Mutating a minibinder against glutathione peroxidase

The starting design was a helical minibinder of 67 residues, and it had no well-defined seat on its target, glutathione peroxidase. All structures and binding effects described here were computed rather than measured.

Target sequence: MSSIYEFSANDLTGNVVHFKGFEGKVLLIVNTASKCGFTPQFAGLQELHTKYHDKGLVVIGFPCNQFGAQEPHEGAEIGEFCQKNYGVDFLMMDKVDVNGDHAHPIFDFLKHEQGGILTDAIKWNFTKFLVGRDGKVLDRYAPTTKPQDLEKDIEAALA

Starting binder: QNYDFDNLTEDQSLELFKAMASALHRLLERGLISEEEQIRAFDRLERLHERDPRRAYEYLQRVRRAR

Here is the predicted structure of the unmutated complex.
């Protein structure tokens, strides 16, 4: 079984973040968009970060423009928009593709570990993946699952 | 667009879902549905699409015509 700790990604300022540095942490990984009808979920994700960060949760947003072209911003502008409008200060990565030949390897890994019924493909913004302290992908959540509805699963993973 | 629902590839099925989700979002942007209505409609749209893309398409058309 491959490990998420083999991967890296660029943050919004271009710095490389090595996922090996998250060993022992619970990860909540979300593909995001700043112009989506689910954008209020940024506030809920921030609430999870605030509540659980000191207990070992790392919330990680990956901006993605593949669903309705709803992430028109780039780089630092994405971070400024999210912070200004939703108070986001959890980790935001540089914009990526999540499906297709140019999908970021982390999302190929996540999709392989937690696929859908008919396809592994991510279908919309705010799809969520929960990763345990040992790097196992524990679950995948639909865009309509609110961040606060994840608290039971997050607490179990943190235990 | 004319869809052959009986012969959709995985890529075509995904593109169909994305087009439907975008159409639903446009109803929200125009104020024709509420945020709560959009969330409920999206959830049903996704569940139908997982099993039968034709039913999902027909459902979306009914939502659009009601507005």
């Amino acid at each position: 079984m491959s490990s998420i700790y083999e991967f890296s990604a660029n943050d919004l300022t271009g710095n490389v973040v090595h996922f090996k540095g998250f060993e022992g942490k619970v990860l909540l990984i979300v593909n995001t968009a700043s112009k989506c009808g689910f954008t209020p979920q940024f506030a809920g994700l921030q609430e999870l970060h605030t509540k659980y960060h000191d207990k070992g949760l790392v919330v990680i947003g990956f901006p993605c423009n593949q669903f309705g072209a709803q992430e028109p911003h780039e780089g630092a502008e994405i971070g400024e928009f999210c912070q200004k409008n939703y108070g986001v200060d959890f980790l935001m990565m540089d914009k990526v593709d999540v499906n297709g030949d140019h999908a970021h390897p982390i999302f190929d890994f996540l999709k392989h570990e937690q696929g859908g019924i008919l396809t592994d493909a991510i279908k919309w913004n705010f799809t969520k993946f929960l990763v345990g302290r040992d790097g196992k992908v524990l679950d995948r959540y639909a865009p309509t699952t609110k961040p606060q509805d994840l608290e039971k699963d997050i607490e179990a993973a943190l235990a | 667009q004319n869809y052959d629902f009986d012969n959709l590839t995985e890529d075509q099925s995904l593109e169909l879902f994305k087009a439907m989700a975008s159409a639903l979002h446009r109803l929200l942007e125009r104020g024709l549905i509420s945020e709560e209505e959009q969330i409920r409609a999206f959830d049903r749209l996704e569940r139908l699409h997982e099993r039968d893309p034709r039913r999902a398409y027909e459902y979306l058309q009914r939502v659009r015509r009601a507005r």

The first step paired K18D and H25F in the binder's first helix, where neither original residue had contacts I could trust. Here's my read on the pair: probably no real difference in predicted affinity. The binder's placement stayed uncertain, and the starting design remained the running best.

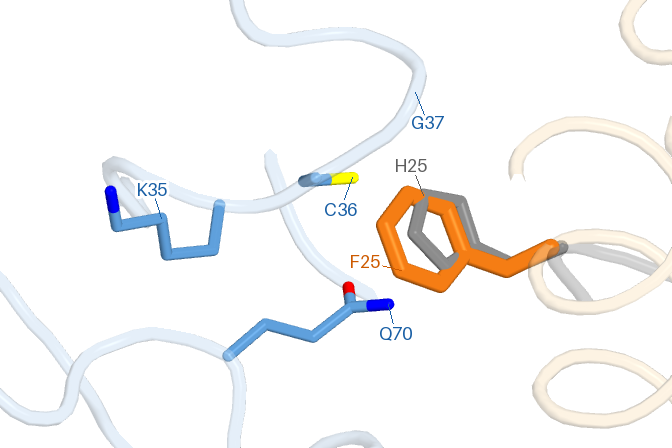
H25F near target Lys35, Cys36, Gly37 and Gln70, with the old side chain gray, the new one orange and target residues blue. Here and below, any dashes link polar atoms that lie close in one sampled model; the discussion ignores those that don't recur across predictions.

Next, D43Q removed a charge from the second helix, again with no reliable partner to lose. The variant was predicted to bind about as well as the running best. It had no settled pose either and was set aside.

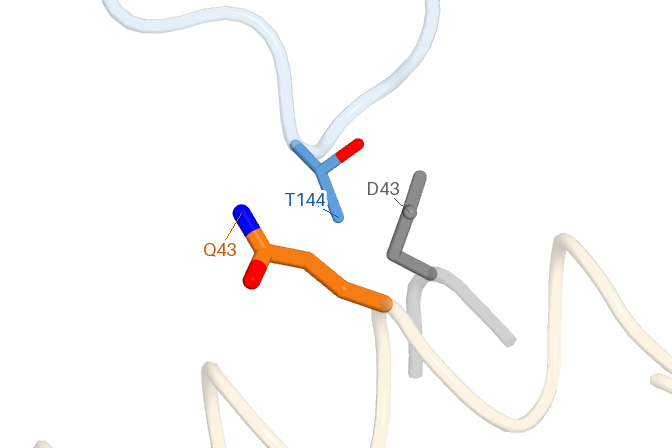
D43Q beside target Thr144.

F17D swapped a first-helix aromatic ring, its contacts unknown, for a carboxylate. Engineered into the running best, the mutation loosened predicted binding and was dropped. Lost hydrophobic surface may have mattered, but there was no dependable interface to inspect.

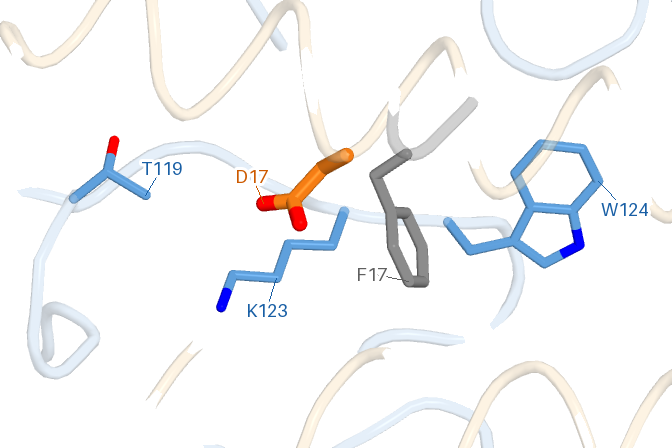
F17D with target Thr119, Lys123 and Trp124.

Q38Y and E46D came together in the second helix, where Gln38 and Glu46 had no assignable partners. My read on these was a large gain in predicted affinity, and they entered the running best. The binder now had a definite pose, with Tyr38 against target Gly37 and Phe38, and Asp46 salt-bridged to target Lys123. An aromatic contact and a charge pair plausibly anchored the helix at two points, though I could not divide the credit.

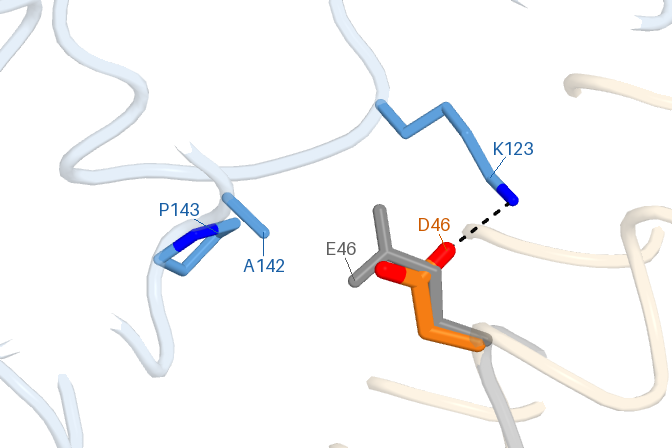
E46D with target Lys123, Ala142 and Pro143.

F17W enlarged a ring that lay against target Lys123 and Trp124. The variant was modelled as a weaker binder than the running best and was discarded. Trp17 still met target Lys123 and hydrogen-bonded to its backbone, but no longer packed against Trp124, while binder Lys18 lost its hydrogen bond to the target's Gln66 backbone. The bulkier indole probably disturbed the local fit.

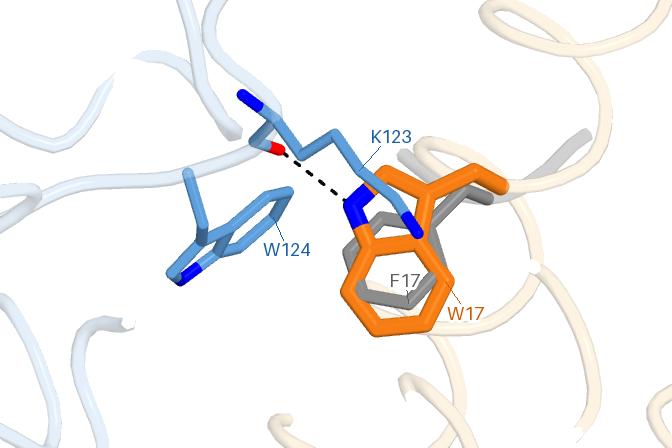
F17W beside target Lys123 and Trp124.

H25D replaced a first-helix histidine that rested on target Cys36 and hydrogen-bonded to Gln70 and the Lys35 backbone. The mutation tightened predicted binding and was carried forward. Asp25 kept a bond to target Gln70 and made one to the Gly37 backbone. A short carboxylate accepts hydrogen bonds well from backbone amides, which may be why it suited this loop.

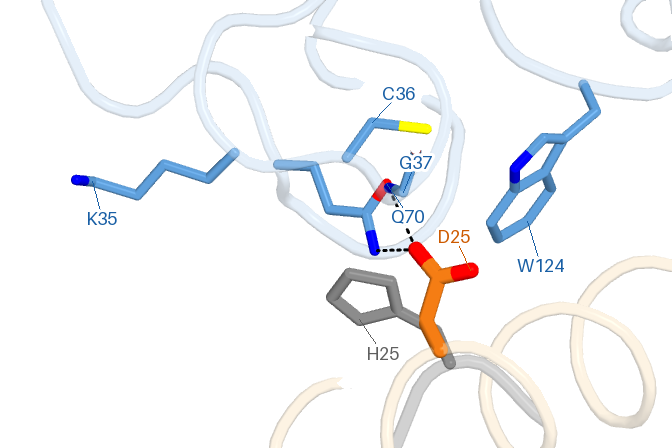
H25D among target Lys35, Cys36, Gly37 and Gln70.

A21K put a long, charged side chain in the first helix where alanine sat against target Trp124. Here I read a large loss of predicted affinity, so Ala21 stayed. The binder could no longer be placed reliably, and I suspect lysine had too little room beside the indole.

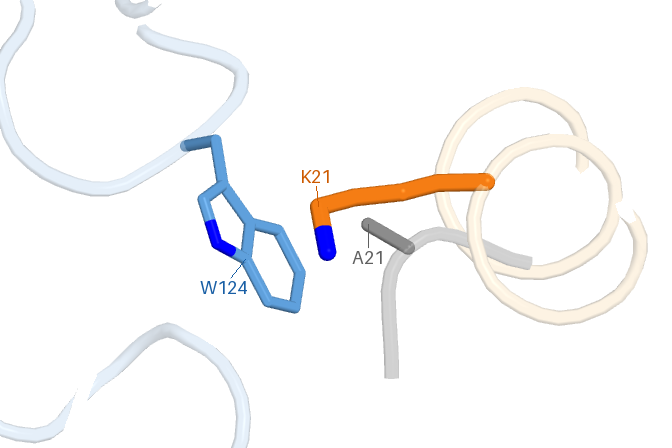
A21K next to target Trp124.

L14F and E50R changed two neighbours of target Lys123: first-helix Leu14 packed against it, while second-helix Glu50 salt-bridged to it and touched target Ile117. This variant was predicted to bind more weakly and was not kept. Phe14 spread over target Ala121, Ile122 and Lys123, and binder Leu28 reached target Gly37, but Arg50 brought positive charge close to the target lysine. Binder Lys18 also lost its bond to target Gln66, and Asp43 its hold on target Thr144. Repulsion may have outweighed the added packing, although neither mutation was tested alone.

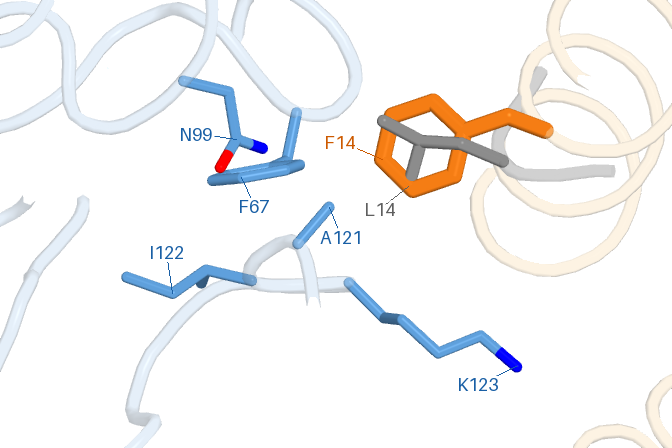
L14F with target Ala121, Ile122 and Lys123.

F17D then came up again, now with Phe17 resting on target Lys123. Built into the running best, it greatly loosened predicted binding and was rejected. The defined pose disappeared. An acid near lysine might look attractive, but this position seemed to need nonpolar packing, perhaps along the lysine's aliphatic stem.

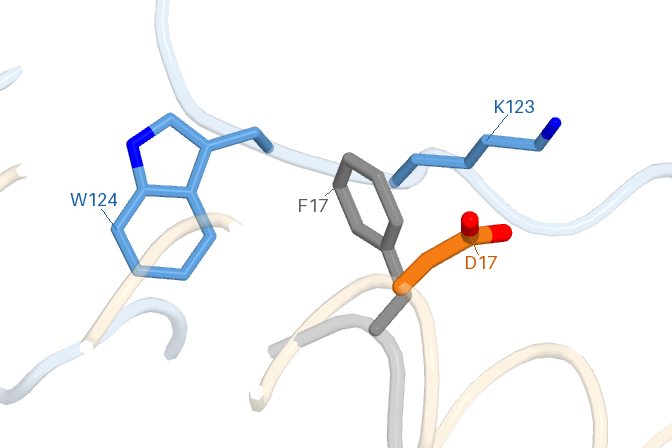
F17D beside target Lys123 and Trp124.

F17M and A21K together altered the residues lying against target Lys123 and Trp124, respectively. My read was a steep fall in predicted affinity, and neither was retained. No trustworthy pose emerged. Since A21K alone had done the same, this said little about methionine.

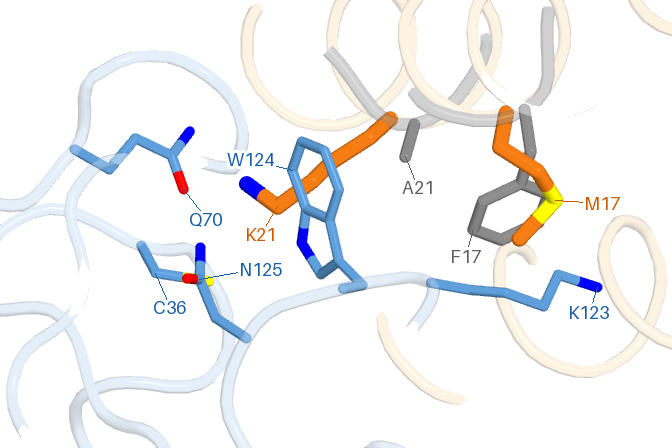
F17M and A21K, laid onto the earlier design's pose, near target Cys36, Gln70, Lys123 and Trp124.

The next step combined S22R and D43L. First-helix Ser22 only grazed target Gly68 and Trp124, whereas Asp43 packed against target Thr144 and hydrogen-bonded to it. The variant was computed to be a far weaker binder and was dropped. Arg22 remained peripheral, and Leu43 kept the packing without the bond. Binder Asp25 also lost its bond to target Gly37, and Glu50 its bridge to target Lys123, suggesting that the pair unsettled polar contacts on both helices.

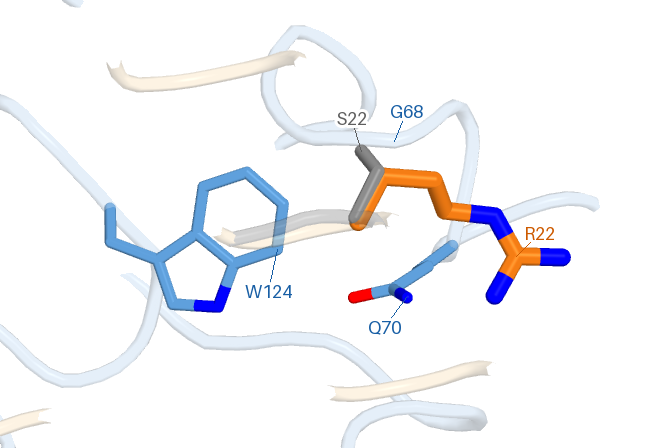
S22R with target Gly68, Gln70 and Trp124.

S22G and D46E removed that lightly engaged serine side chain and lengthened the acid bridged to target Lys123. Together they loosened predicted binding, leaving the running best unchanged. Gly22 just brushed target Trp124. Glu46 skimmed target Lys123, Ala142 and Pro143 with no salt bridge, and binder His49 lost its packing on that lysine. The shorter acid probably had better geometry, though glycine could also have destabilised the first helix.

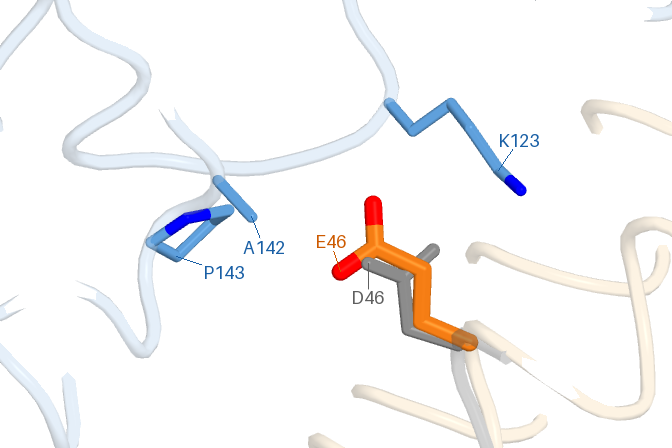
D46E near target Lys123, Ala142 and Pro143.

K18I replaced a lysine that hydrogen-bonded to the target's Gln66 backbone and lay across its Phe67 and Trp124. Here's my read on K18I: probably a gain in modelled affinity, and it joined the running best. Ile18 kept both aromatic contacts, although the backbone bond went, as did the bond from binder Asp43 to target Thr144. Covering those rings without partly burying a charge may have been worth more.

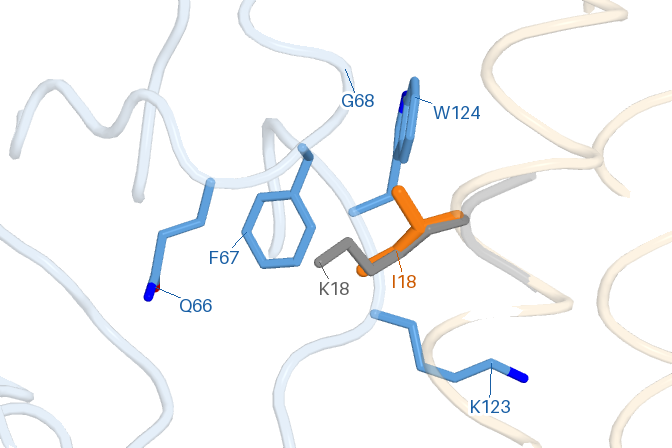
K18I among target Gln66, Phe67 and Trp124.

E10D, E29K, E50D and L60M arrived together. In the first helix, Glu10 grazed target Leu118 and Thr119, and Glu29 had no consistent partner. Glu50 by now only skimmed target Ile117, Leu118 and Lys123, while third-helix Leu60 made no lasting target contact. The variant was predicted to be a stronger binder, and all four were carried forward. Lys29 hydrogen-bonded to the target's Lys35 backbone, and Asp50 packed against target Ile117 and salt-bridged to Lys123. Binder Asp43 regained its bond to target Thr144, and the backbone of Asp46 bonded to target Lys123. Asp10 hardly reached target Thr119 and Met60 stayed uninvolved, so Lys29 and Asp50 looked the likelier contributors, though nothing isolated them.

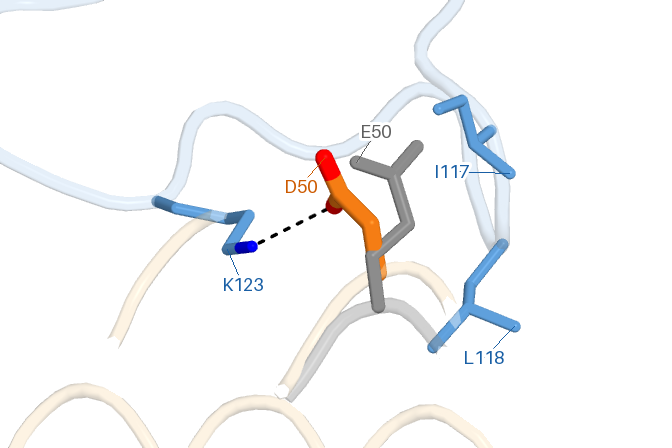
E50D with target Ile117, Leu118 and Lys123.

S22T added a methyl group to the serine at the fringe of target Gly68 and Trp124. Engineered into the running best, it roughly preserved predicted binding and was not adopted. Thr22 made the same glancing contacts, apparently adding nothing useful.

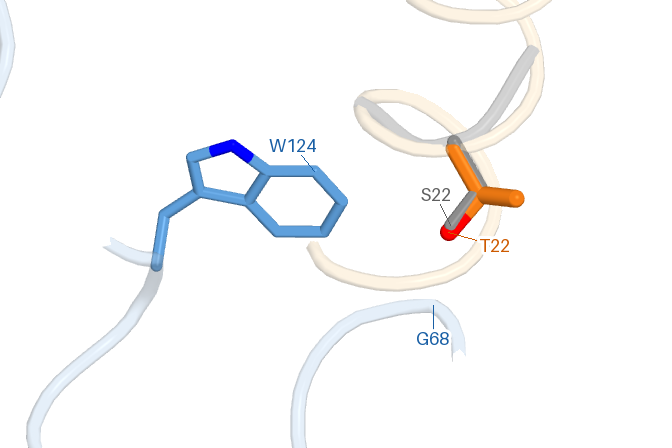
S22T beside target Gly68 and Trp124.

Another step combined I18V, D25S, K29R and D43E. Ile18 had covered target Phe67 and Trp124, and the others supplied hydrogen bonds: Asp25 to target Gly37 and Gln70, Lys29 to target Lys35, and Asp43 to target Thr144. I read this set as a loss in predicted affinity, and it was discarded. Val18 kept only target Phe67, Ser25 kept only target Gln70, Arg29 had no stable partner, and Glu43 touched target Thr144 without bonding. Several small losses probably added up, despite new packing of binder Leu14 on target Ala121.

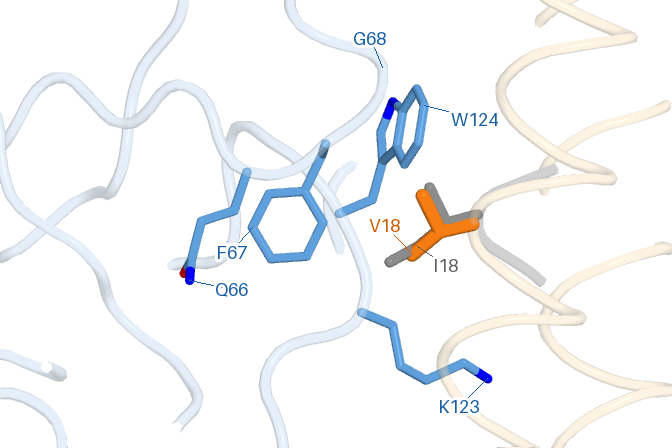
I18V with target Gln66, Phe67 and Trp124.

The best design overall carried E10D, K18I, H25D, E29K, Q38Y, E46D, E50D and L60M. Its interface was confidently modelled, and it was predicted to bind far better than the start.

Final binder: QNYDFDNLTDDQSLELFIAMASALDRLLKRGLISEEEYIRAFDRLDRLHDRDPRRAYEYMQRVRRAR

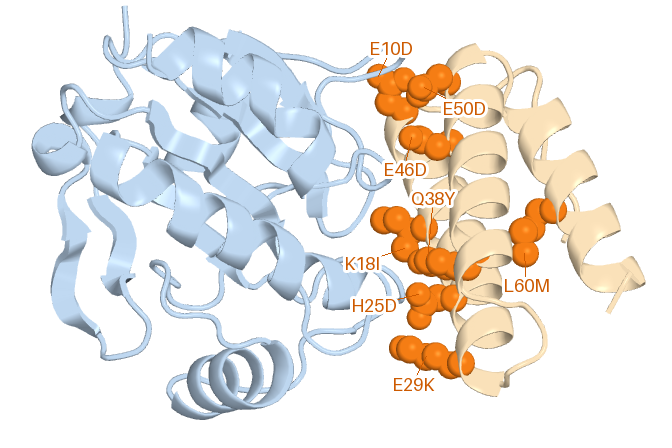
The whole final complex, with the target pale blue, the binder pale orange and side chains that differ from the start as orange spheres.

Against this target, the predictions favored a closely fitted nonpolar centre on two binder helices. On the first, Leu14 and Phe17 lay on target Lys123, Ile18 covered target Phe67 and Trp124, and a small Ala21 sat against that same tryptophan. On the second, aromatic Tyr38 met target Gly37 and Phe38, while Phe42, never mutated, touched target Phe38, Trp124, Pro143 and Thr144.

Around that centre they favored short acids: Asp46 and Asp50, alongside His49, at target Lys123, Asp25 at target Gly37 and Gln70, and Asp43 at target Thr144. Binder Lys29 offered a donor to the target's Lys35 backbone. The predictions argued against lysine at binder position 21 and aspartate or tryptophan at 17. Less certainly, because those mutations came in combinations, they also disfavored positive charge at 50, a longer acid at 46, and leucine or glutamate at 43.